# Side-chain replacements in an antibody Fv modelled against a FLYWCH-type domain

The target was a FLYWCH-type domain-containing protein from Papilionoidea.

Target sequence: MFSDKIQFLPTLGGKTIVMYQNYTFSYVNGKRCLRCSRKLTMKCDARLTLDAQGNIVSALTKHNHPPPKFHRTSEGLYIKLQ

Starting Fv, with heavy and light chains each numbered sequentially: VH: QVQLVQSGAEVKKPGSSVKVSCKASGYTIIDNVTHWVRQAPGQGLEWIGYIDPEDGDTEYNQKFKDKATITADESTNTAYMELSSLRSEDTAVYYCARLYVPSTYWGQGTLVTVSS VL: DIQMTQSPSTLSASVGDRVTITCSASSSISYVHWYQQKPGKAPKLLIYTTSSLASGVPARFSGSGSGTEFTLTISSLQPDDFATYYCHQLQYLPQTFGQGTKVEVK

Structure prediction before any mutation:
């Protein structure tokens, strides 16, 4: 029950994904701006901006799709199911 | 079996560019994250960036933002990294890598030497 | 940027020794990966998500830690273990490695 806190989750592919309110986000241009993981596939415009300490400074959390289905392994890895 | 084979060593003059190739076999480049990591002679590992074609996520270490361009070609199953405006401090072994857990696969490395 | 500082930078040890390598992060992070590298070779994954053994890695390797302090331990050093070891953080961009710890023959 950590949906109201930002989470940094390891993935299989050697990158960390950011989860907030059960949606996932990826960094943009190596900066503290993050876009919804489905920006390109679903044209979702949700985004986050973080400060230097990793706290949310602004959030646009209206998504045009349901939260992704996922599994967390016993090692803590995020695995997208759909 | 998973394998990454990189293009051969390059000797370049300052100011020129180089494009290092990384051909994948045993998996599809378009379905996987490919990382680039460099190691200057006698030095540690330095992350350059990655390309994740699944979500269009291409990210760079800001140190290399204007130096490196990472791309992937689905038709040849090959990732590329181009380095521009080469300087002597760009001399390093450059690795492409599939940094998956619980197993990683690395290319053999490409030595790029920049000298007058 | 998150700086990863390994200690020690160089470690002289004998076969059979217990070896401990630490990695300090400049800010709190959730996990690290550990790599082994031998001269002239690409790095090899040893430990992922702080404490999980990578495929084919002997049980004498272990990892632990949280927050800013992470540890790689070799319980009984073997001849194959003389190498350089790197910790890796990937929670924040740029991803960063520690400067490396060279484990060499005493």
């Amino acid at each position: 029950m950590f949906s109201d806190k930002i989470q940094f989750l390891p993935t299989l592919g050697g990158k960390t994904i950011v989860m907030y309110q059960n949606y996932t986000f990826s960094y943009v241009n190596g900066k503290r701006c993050l876009r919804c993981s489905r920006k390109l596939t679903m044209k979702c415009d949700a985004r986050l901006t973080l400060d230097a300490q990793g706290n949310i400074v602004s959030a646009l959390t209206k998504h045009n799709h349901p939260p992704p289905k996922f599994h967390r392994t016993s090692e803590g890895l995020y695995i997208k199911l759909q | 079996q998973v394998q990454l084979v990189q293009s051969g060593a390059e000797v370049k003059k300052p100011g020129s560019s180089v494009k290092v190739s990384c051909k994948a076999s045993g998996y599809t480049i378009i379905d996987n994250v490919t990382h680039w990591v460099r190691q200057a002679p006698g030095q540690g590992l330095e992350w350059i960036g990655y390309i994740d074609p699944e979500d269009g996520d291409t990210e760079y270490n800001q140190k290399f933002k204007d130096k490196a361009t990472i791309t992937a070609d689905e038709s040849t199953n090959t990732a590329y990294m181009e380095l521009s405006s080469l300087r002597s401090e760009d001399t390093a072994v450059y690795y492409c890598a599939r940094l998956y857990v619980p197993s990683t696969y690395w290319g053999q490395g490409t030595l790029v030497t920049v000298s007058s | 940027d998150i700086q990863m500082t390994q200690s020690p930078s160089t470690l002289s040890a004998s076969v059979g020794d217990r070896v401990t390598i630490t990695c300090s992060a400049s800010s709190s992070i959730s996990y690290v990966h550990w790599y082994q590298q031998k001269p002239g070779k690409a790095p090899k994954l040893l430990i992922y998500t702080t404490s999980s053994l990578a495929s084919g890695v002997p049980a004498r390797f272990s990892g632990s830690g949280s927050g800013t302090e992470f540890t790689l331990t070799i319980s009984s050093l073997q001849p194959d273990d003389f190498a350089t070891y790197y910790c890796h953080q990937l929670q924040y961009l740029p991803q960063t490695f520690g400067q490396g710890t060279k484990v060499e023959v005493k």

All structures and binding effects described here came from computation, not from experiment.

## Around the target's glycine turn

In step 1, heavy Val33→Ile + heavy Pro53→Leu was expected to enhance affinity over the starting design. Ile33 kept the valine's packing against target Gly13, and its extra carbon also reached target Lys15. Position 53 had no steady target contact as either proline or leucine. Fuller packing at position 33 was a plausible explanation, although the replacements were not tested separately. Both entered the baseline.

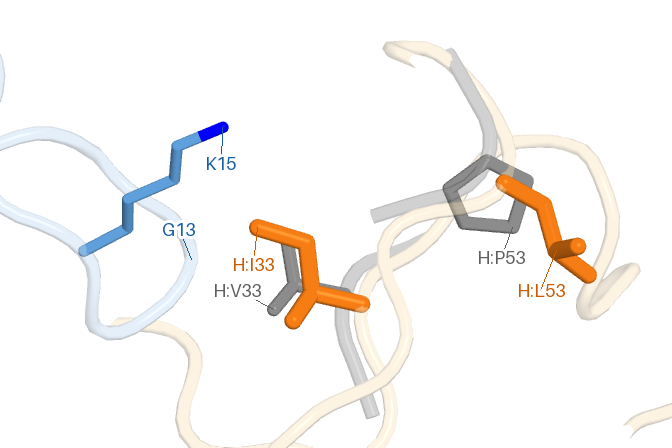
Heavy Val33→Ile + heavy Pro53→Leu, shown with target Gly13 and Lys15; in close-ups, old side chains are gray, new ones orange and target residues blue. Dashes in these pictures mark polar contacts in a single prediction; some don't hold up in repeat predictions, and the text doesn't count them.

Step 2 combined heavy His35→Thr + heavy Tyr100→Ser + light Gln91→Tyr, and predicted affinity fell. Heavy His35 had hydrogen-bonded to the backbone of target Gly13 and Gly14, whereas the shorter threonine made no steady contact. Heavy Ser100 only grazed target Leu12 and Gly13, which the tyrosine had covered. Light Tyr91 still packed on target Phe8, but its backbone lost the hydrogen bond to target Tyr27. Any of these losses could have outweighed a new backbone bond from heavy Gly56 to target Arg35. The baseline was retained.

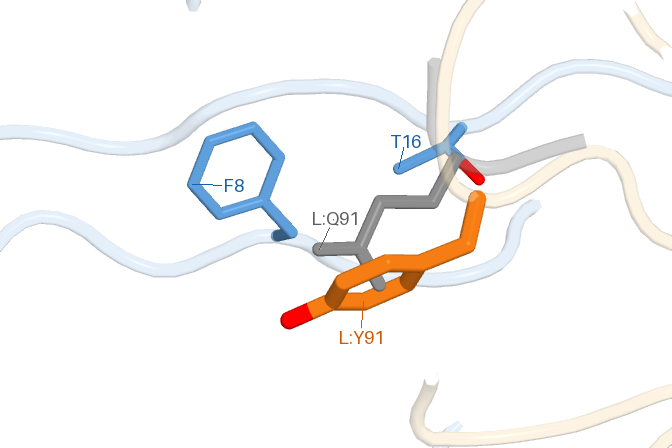
Light Gln91→Tyr, shown with target Phe8 and Thr16.

## The light-chain face and the adjoining turn

For light Tyr31→Lys, in step 3, the predicted effect was negative. The tyrosine in CDR-L1 had packed on target Pro10 and hydrogen-bonded to target Thr16, and the flexible lysine did neither. Light Tyr48 and Thr49 gained contacts near target Glu75 and Leu77, but heavy His35 and Leu99 lost their hydrogen bonds to target Gly14. This suggested that the ring helped seat the target against both chains, and it stayed in the baseline.

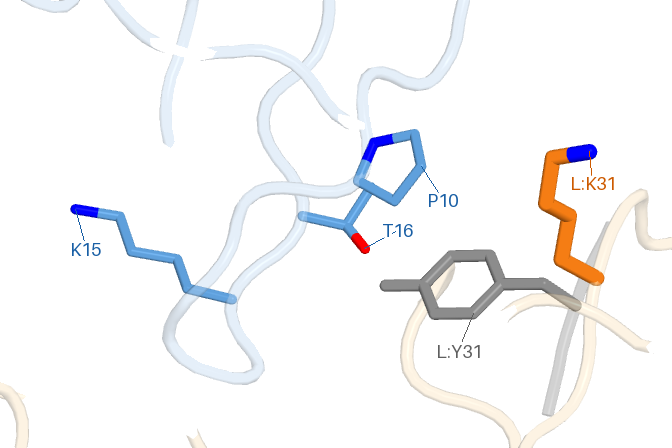
Light Tyr31→Lys, shown with target Pro10, Lys15 and Thr16.

Step 4, heavy Tyr100→Asn + light Ser30→Ala + light Leu93→Ile, left predicted affinity essentially unchanged. Heavy Asn100 packed on target Leu12 but no longer on Gly13. Light Ala30 gave up a marginal contact with target Phe8, and light Ile93 only brushed target Tyr27 and Gly30, where leucine had packed. Light Gln91 exchanged its backbone bond to target Tyr27 for packing on target Thr16. The contacts did not explain why these losses cost so little. None of the replacements was kept.

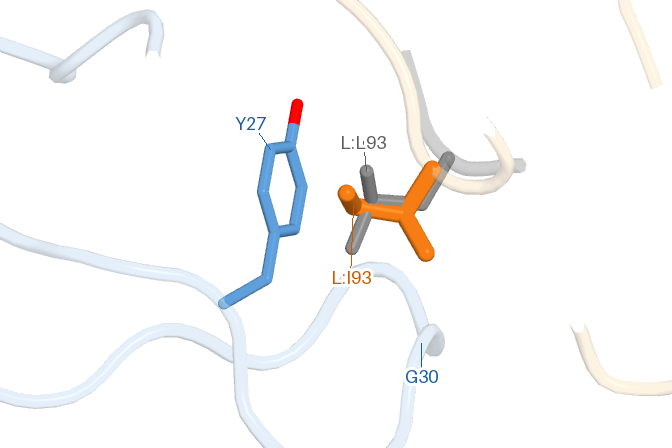
Light Leu93→Ile, shown with target Tyr27 and Gly30.

Predicted affinity rose in step 5 with light Tyr92→Phe alone. This CDR-L3 ring remained against target Phe8 and now also packed on target Gly54. The hydroxyl had made no steady hydrogen bond to the target, so removing it probably let the ring settle closer without burying an unpaired polar group. Phe92 joined the baseline.

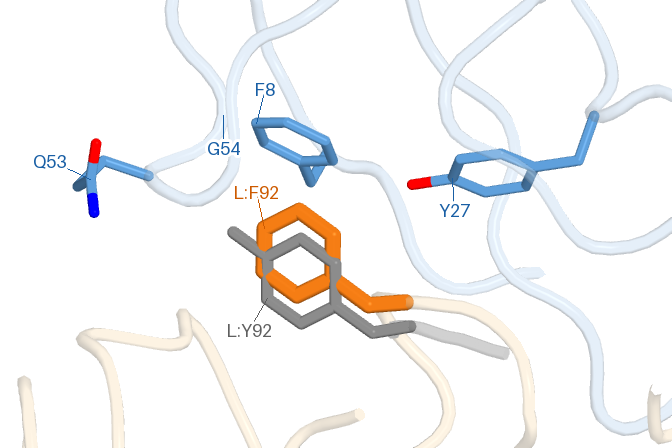
Light Tyr92→Phe, shown with target Phe8, Tyr27, Gln53 and Gly54.

Heavy His35→Gln + light Ser30→Val, in step 6, was expected to reduce affinity. Glutamine preserved the hydrogen bond to the backbone of target Gly14, but lost the bond to Gly13 and the packing on Gly14. Light Val30, like serine, hardly reached target Phe8. Together with step 2, this suggested that the rigid histidine ring suited the exposed backbone of the turn, though neither step isolated it. The baseline stood.

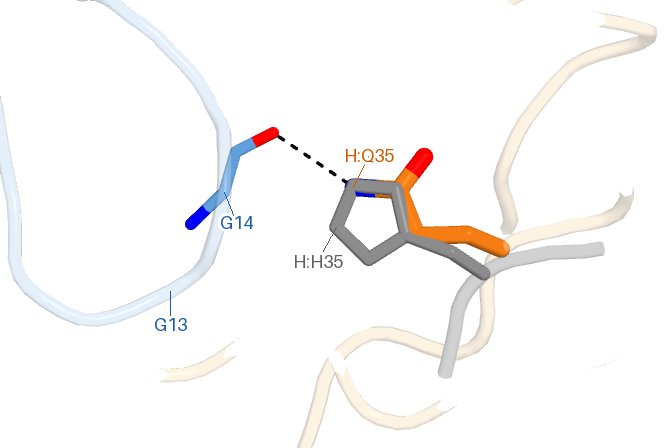
Heavy His35→Gln, shown with target Gly13 and Gly14.

Step 7 introduced light Ser27→Met + light Tyr31→Thr, with a negative predicted effect. Light Met27 packed on target Gln53, where serine had only skimmed target Ala52. Light Thr31, however, had no steady contact with target Pro10 or Thr16, and heavy His35 and Leu99 again lost their bonds to target Gly14. The resemblance to step 3 pointed to the missing ring, for which a short hydroxyl-bearing side chain seemed no substitute. Neither replacement was carried forward.

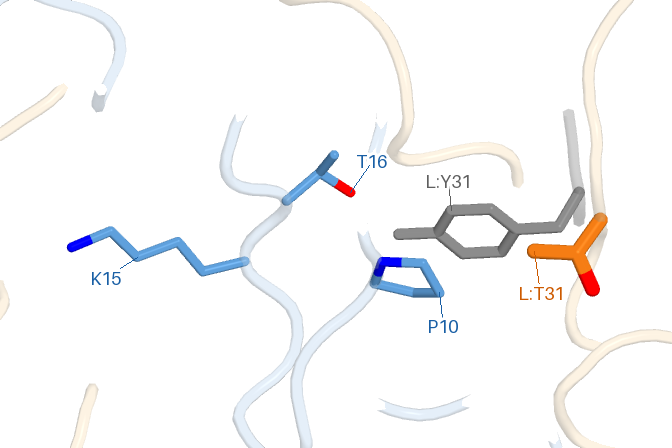
Light Tyr31→Thr, shown with target Pro10, Lys15 and Thr16.

With heavy Leu99→Tyr + light Gln91→Leu, in step 8, predicted affinity fell sharply. Heavy Tyr99 in CDR-H3 packed on target Gly13 and Gly14, but the backbone-to-backbone bond to Gly14 disappeared, as did the bond from heavy His35 to that residue. Light Leu91 made only glancing contact with target Phe8 and Thr16, and lost the backbone bond to target Tyr27. The bulky tyrosine may have displaced the turn, but both sites deteriorated and either could have been responsible. The pair was discarded.

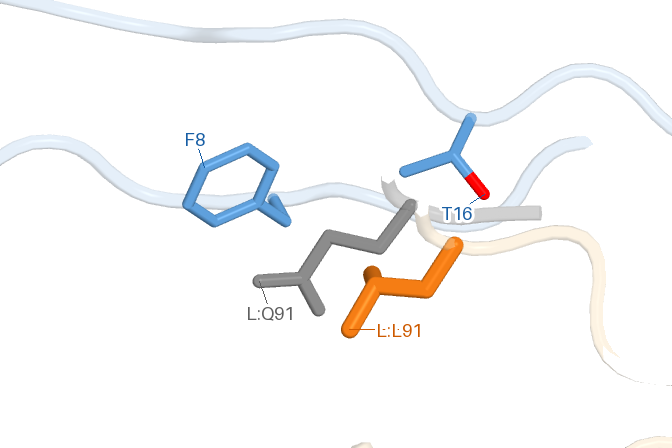
Light Gln91→Leu, shown with target Phe8 and Thr16.

## CDR-H2 and CDR-L3 beside target Tyr27

In step 9, heavy Asp57→Met + heavy Glu59→Met + light Gln91→Asn had a positive predicted effect. Heavy Met57 traded a salt bridge with target Lys15 for packing on target Val28 and Arg35. Heavy Glu59 had packed on target Val28 and hydrogen-bonded to the backbone of Asn29 and Gly30, whereas methionine lay along Tyr27, Val28 and Asn29. The backbone of heavy Thr58 gained a bond to target Asn29, and light Asn91 kept the glutamine's contacts. Nonpolar side chains plausibly suited the surface around target Val28 better than carboxylates, which are costly to strip of water. All three replacements entered the baseline.

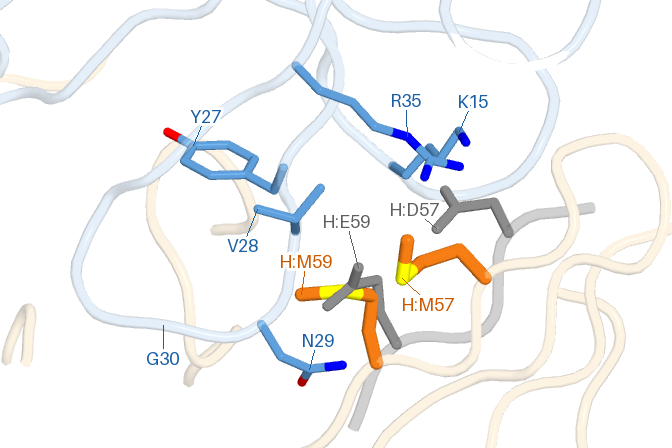
Heavy Asp57→Met + heavy Glu59→Met, shown with target Lys15, Tyr27, Val28, Asn29 and Arg35.

Heavy Gly56→Pro + light Asn91→Thr, in step 10, was expected to enhance affinity. Proline packed on target Leu40, which glycine had scarcely reached, and its backbone took over the hydrogen bond to target Arg35 from heavy Asp55. Light Thr91 preserved the packing on target Phe8 and the backbone bond to target Tyr27. Proline may also have stiffened CDR-H2 in a suitable shape, although its share of the gain was not isolated. Both replacements were adopted.

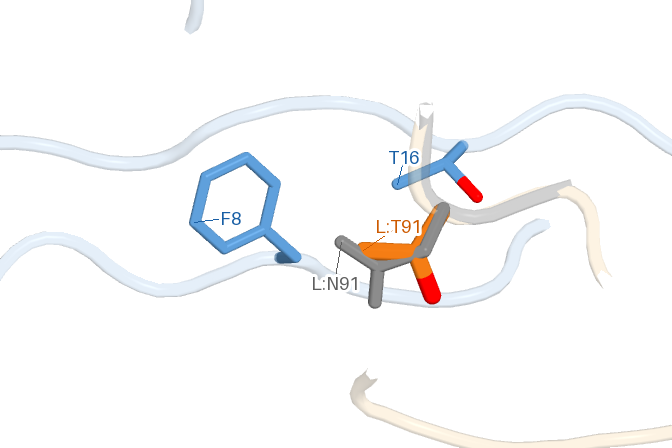
Light Asn91→Thr, shown with target Phe8 and Thr16.

## Residues surrounding target Lys15

Step 11 made the single replacement heavy Tyr50→Ala, and predicted affinity fell. The tyrosine had packed on target Lys15, while alanine made no steady contact, and heavy Ile33 also lost its packing on target Gly13. An aromatic face can support the long aliphatic part of a lysine, and its removal probably left a gap. The baseline kept Tyr50.

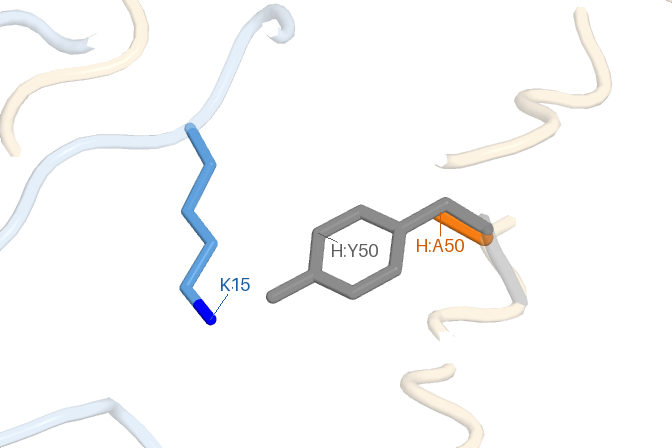
Heavy Tyr50→Ala, shown with target Lys15.

The predicted effect of light Ser52→His + light Leu90→His, in step 12, was negative. Light His52 packed on target Glu75 as serine had. Light His90 retained the leucine's contacts with target Gly14, Lys15 and Thr16, adding packing on Pro10 and a side-chain hydrogen bond to Thr16. However, heavy His35 lost its bond to target Gly14, and light Ser30 lost the contacts it had by then formed with target Phe8. The local gains may thus have come at the neighbours' expense. The baseline was unchanged.

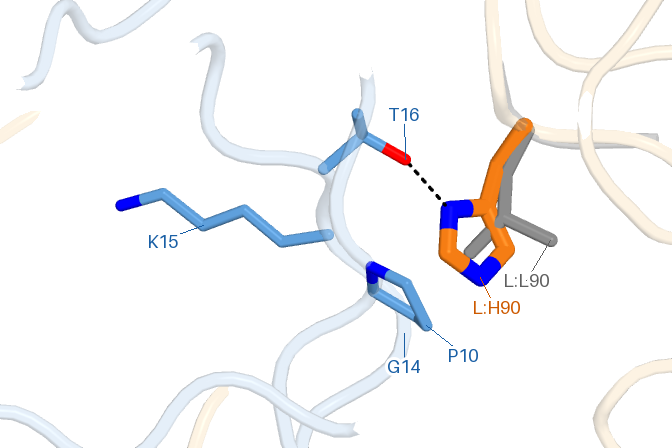
Light Leu90→His, shown with target Pro10, Gly14, Lys15 and Thr16.

In step 13, heavy Tyr50→Asp + light Leu90→Trp was expected to reduce affinity greatly. Heavy Asp50 replaced ring packing with a salt bridge to target Lys15, and light Trp90 added contact with target Pro10. Meanwhile, heavy Ile33 lost target Gly13, and heavy His35 neither bonded to nor packed on target Gly14. As in step 12, a ring at light position 90 may have crowded the turn, although loss of heavy Tyr50 probably also contributed. Neither replacement was kept.

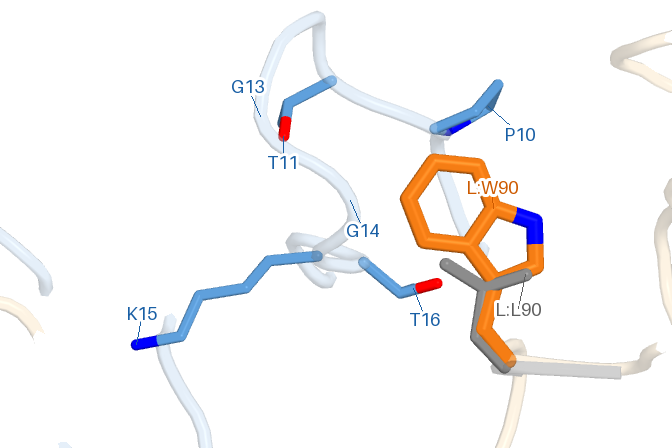
Light Leu90→Trp, shown with target Pro10, Gly13, Gly14, Lys15 and Thr16.

Step 14, heavy Met57→Asp + heavy Met59→Glu, restored the original acidic pair, and predicted affinity fell. The salt bridge to target Lys15 and the side-chain bonds to the backbone of target Asn29 and Gly30 returned. The methionine packing around target Val28 was lost, along with the backbone bonds from heavy Thr58 and Tyr60 to target Asn29. This isolated the benefit of the methionines as a pair, though not individually, and both remained in the baseline.

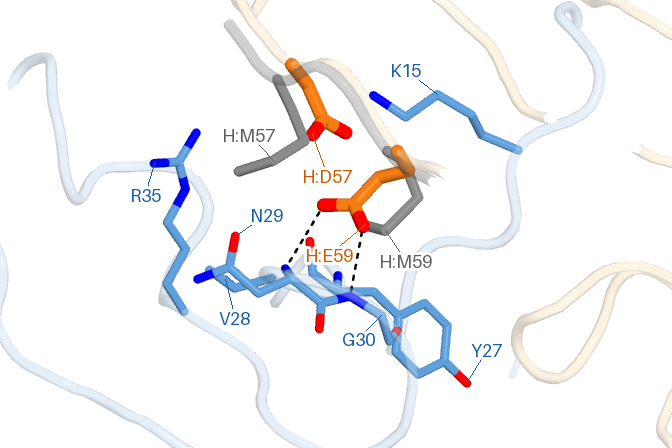
Heavy Met57→Asp + heavy Met59→Glu, shown with target Lys15, Tyr27, Val28, Asn29 and Gly30.

Heavy Tyr50→Met, in step 15, had a strongly negative predicted effect. Methionine still packed on target Lys15. Elsewhere, light Thr49 lost a hydrogen bond to the backbone of target Glu75, and heavy Asp55 gained a backbone bond to target Arg35. These modest changes did not explain a fall larger than that with alanine. Taken together, the variants at this position suggested a need for the tyrosine ring itself, which was retained.

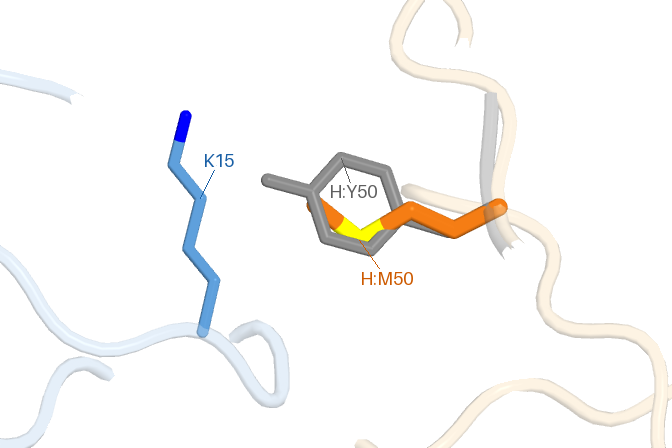
Heavy Tyr50→Met, shown with target Lys15.

## The interface as a whole

The best design was the baseline established in step 10. It carried heavy Val33→Ile + Pro53→Leu + Gly56→Pro + Asp57→Met + Glu59→Met and light Gln91→Thr + Tyr92→Phe. Its predicted affinity was far above that of the starting design, and its interface was modelled with confidence.

Sequence of this design: VH: QVQLVQSGAEVKKPGSSVKVSCKASGYTIIDNITHWVRQAPGQGLEWIGYIDLEDPMTMYNQKFKDKATITADESTNTAYMELSSLRSEDTAVYYCARLYVPSTYWGQGTLVTVSS VL: DIQMTQSPSTLSASVGDRVTITCSASSSISYVHWYQQKPGKAPKLLIYTTSSLASGVPARFSGSGSGTEFTLTISSLQPDDFATYYCHQLTFLPQTFGQGTKVEVK

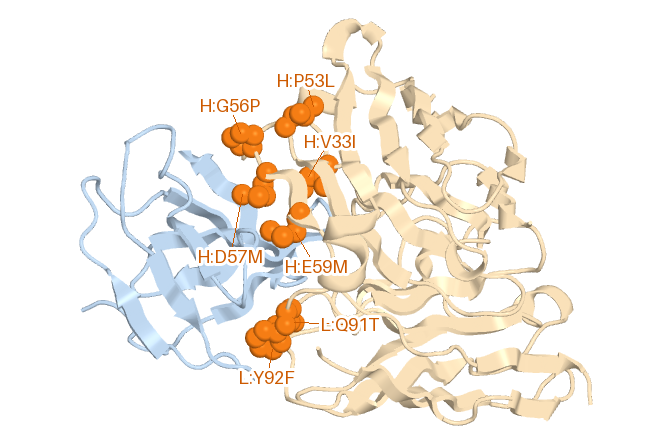
The whole final complex, with the target in pale blue, the binder in pale orange and side chains that differ from the start as orange spheres.

The predictions favored a binder that held the target's Leu12–Thr16 stretch largely by its backbone, through heavy His35, Leu99 and Val101 and light Leu90 and Gln95. Tyrosines were preferred at heavy 50, against target Lys15, and at light 31, against target Pro10 and Thr16. Heavy Asp52 and Asp55 supplied charge partners for Lys15, with heavy Ile33 packed alongside.

On the flanks, the predictions favored nonpolar packing: methionines at heavy 57 and 59 around target Val28, and phenylalanine at light 92 against target Phe8. The best design also had proline at heavy 56 beside target Leu40, and a small polar residue at light 91 that preserved the backbone bond to target Tyr27.

The changes to avoid, by these predictions, were removing the tyrosine at heavy 50 or light 31 and returning acids to heavy 57 and 59. Designs that replaced heavy His35, or put rings at heavy 99 or light 90, also fared worse, although each carried other replacements. Added contacts did not pay off in any design that lost a hydrogen bond to the backbone of target Gly14.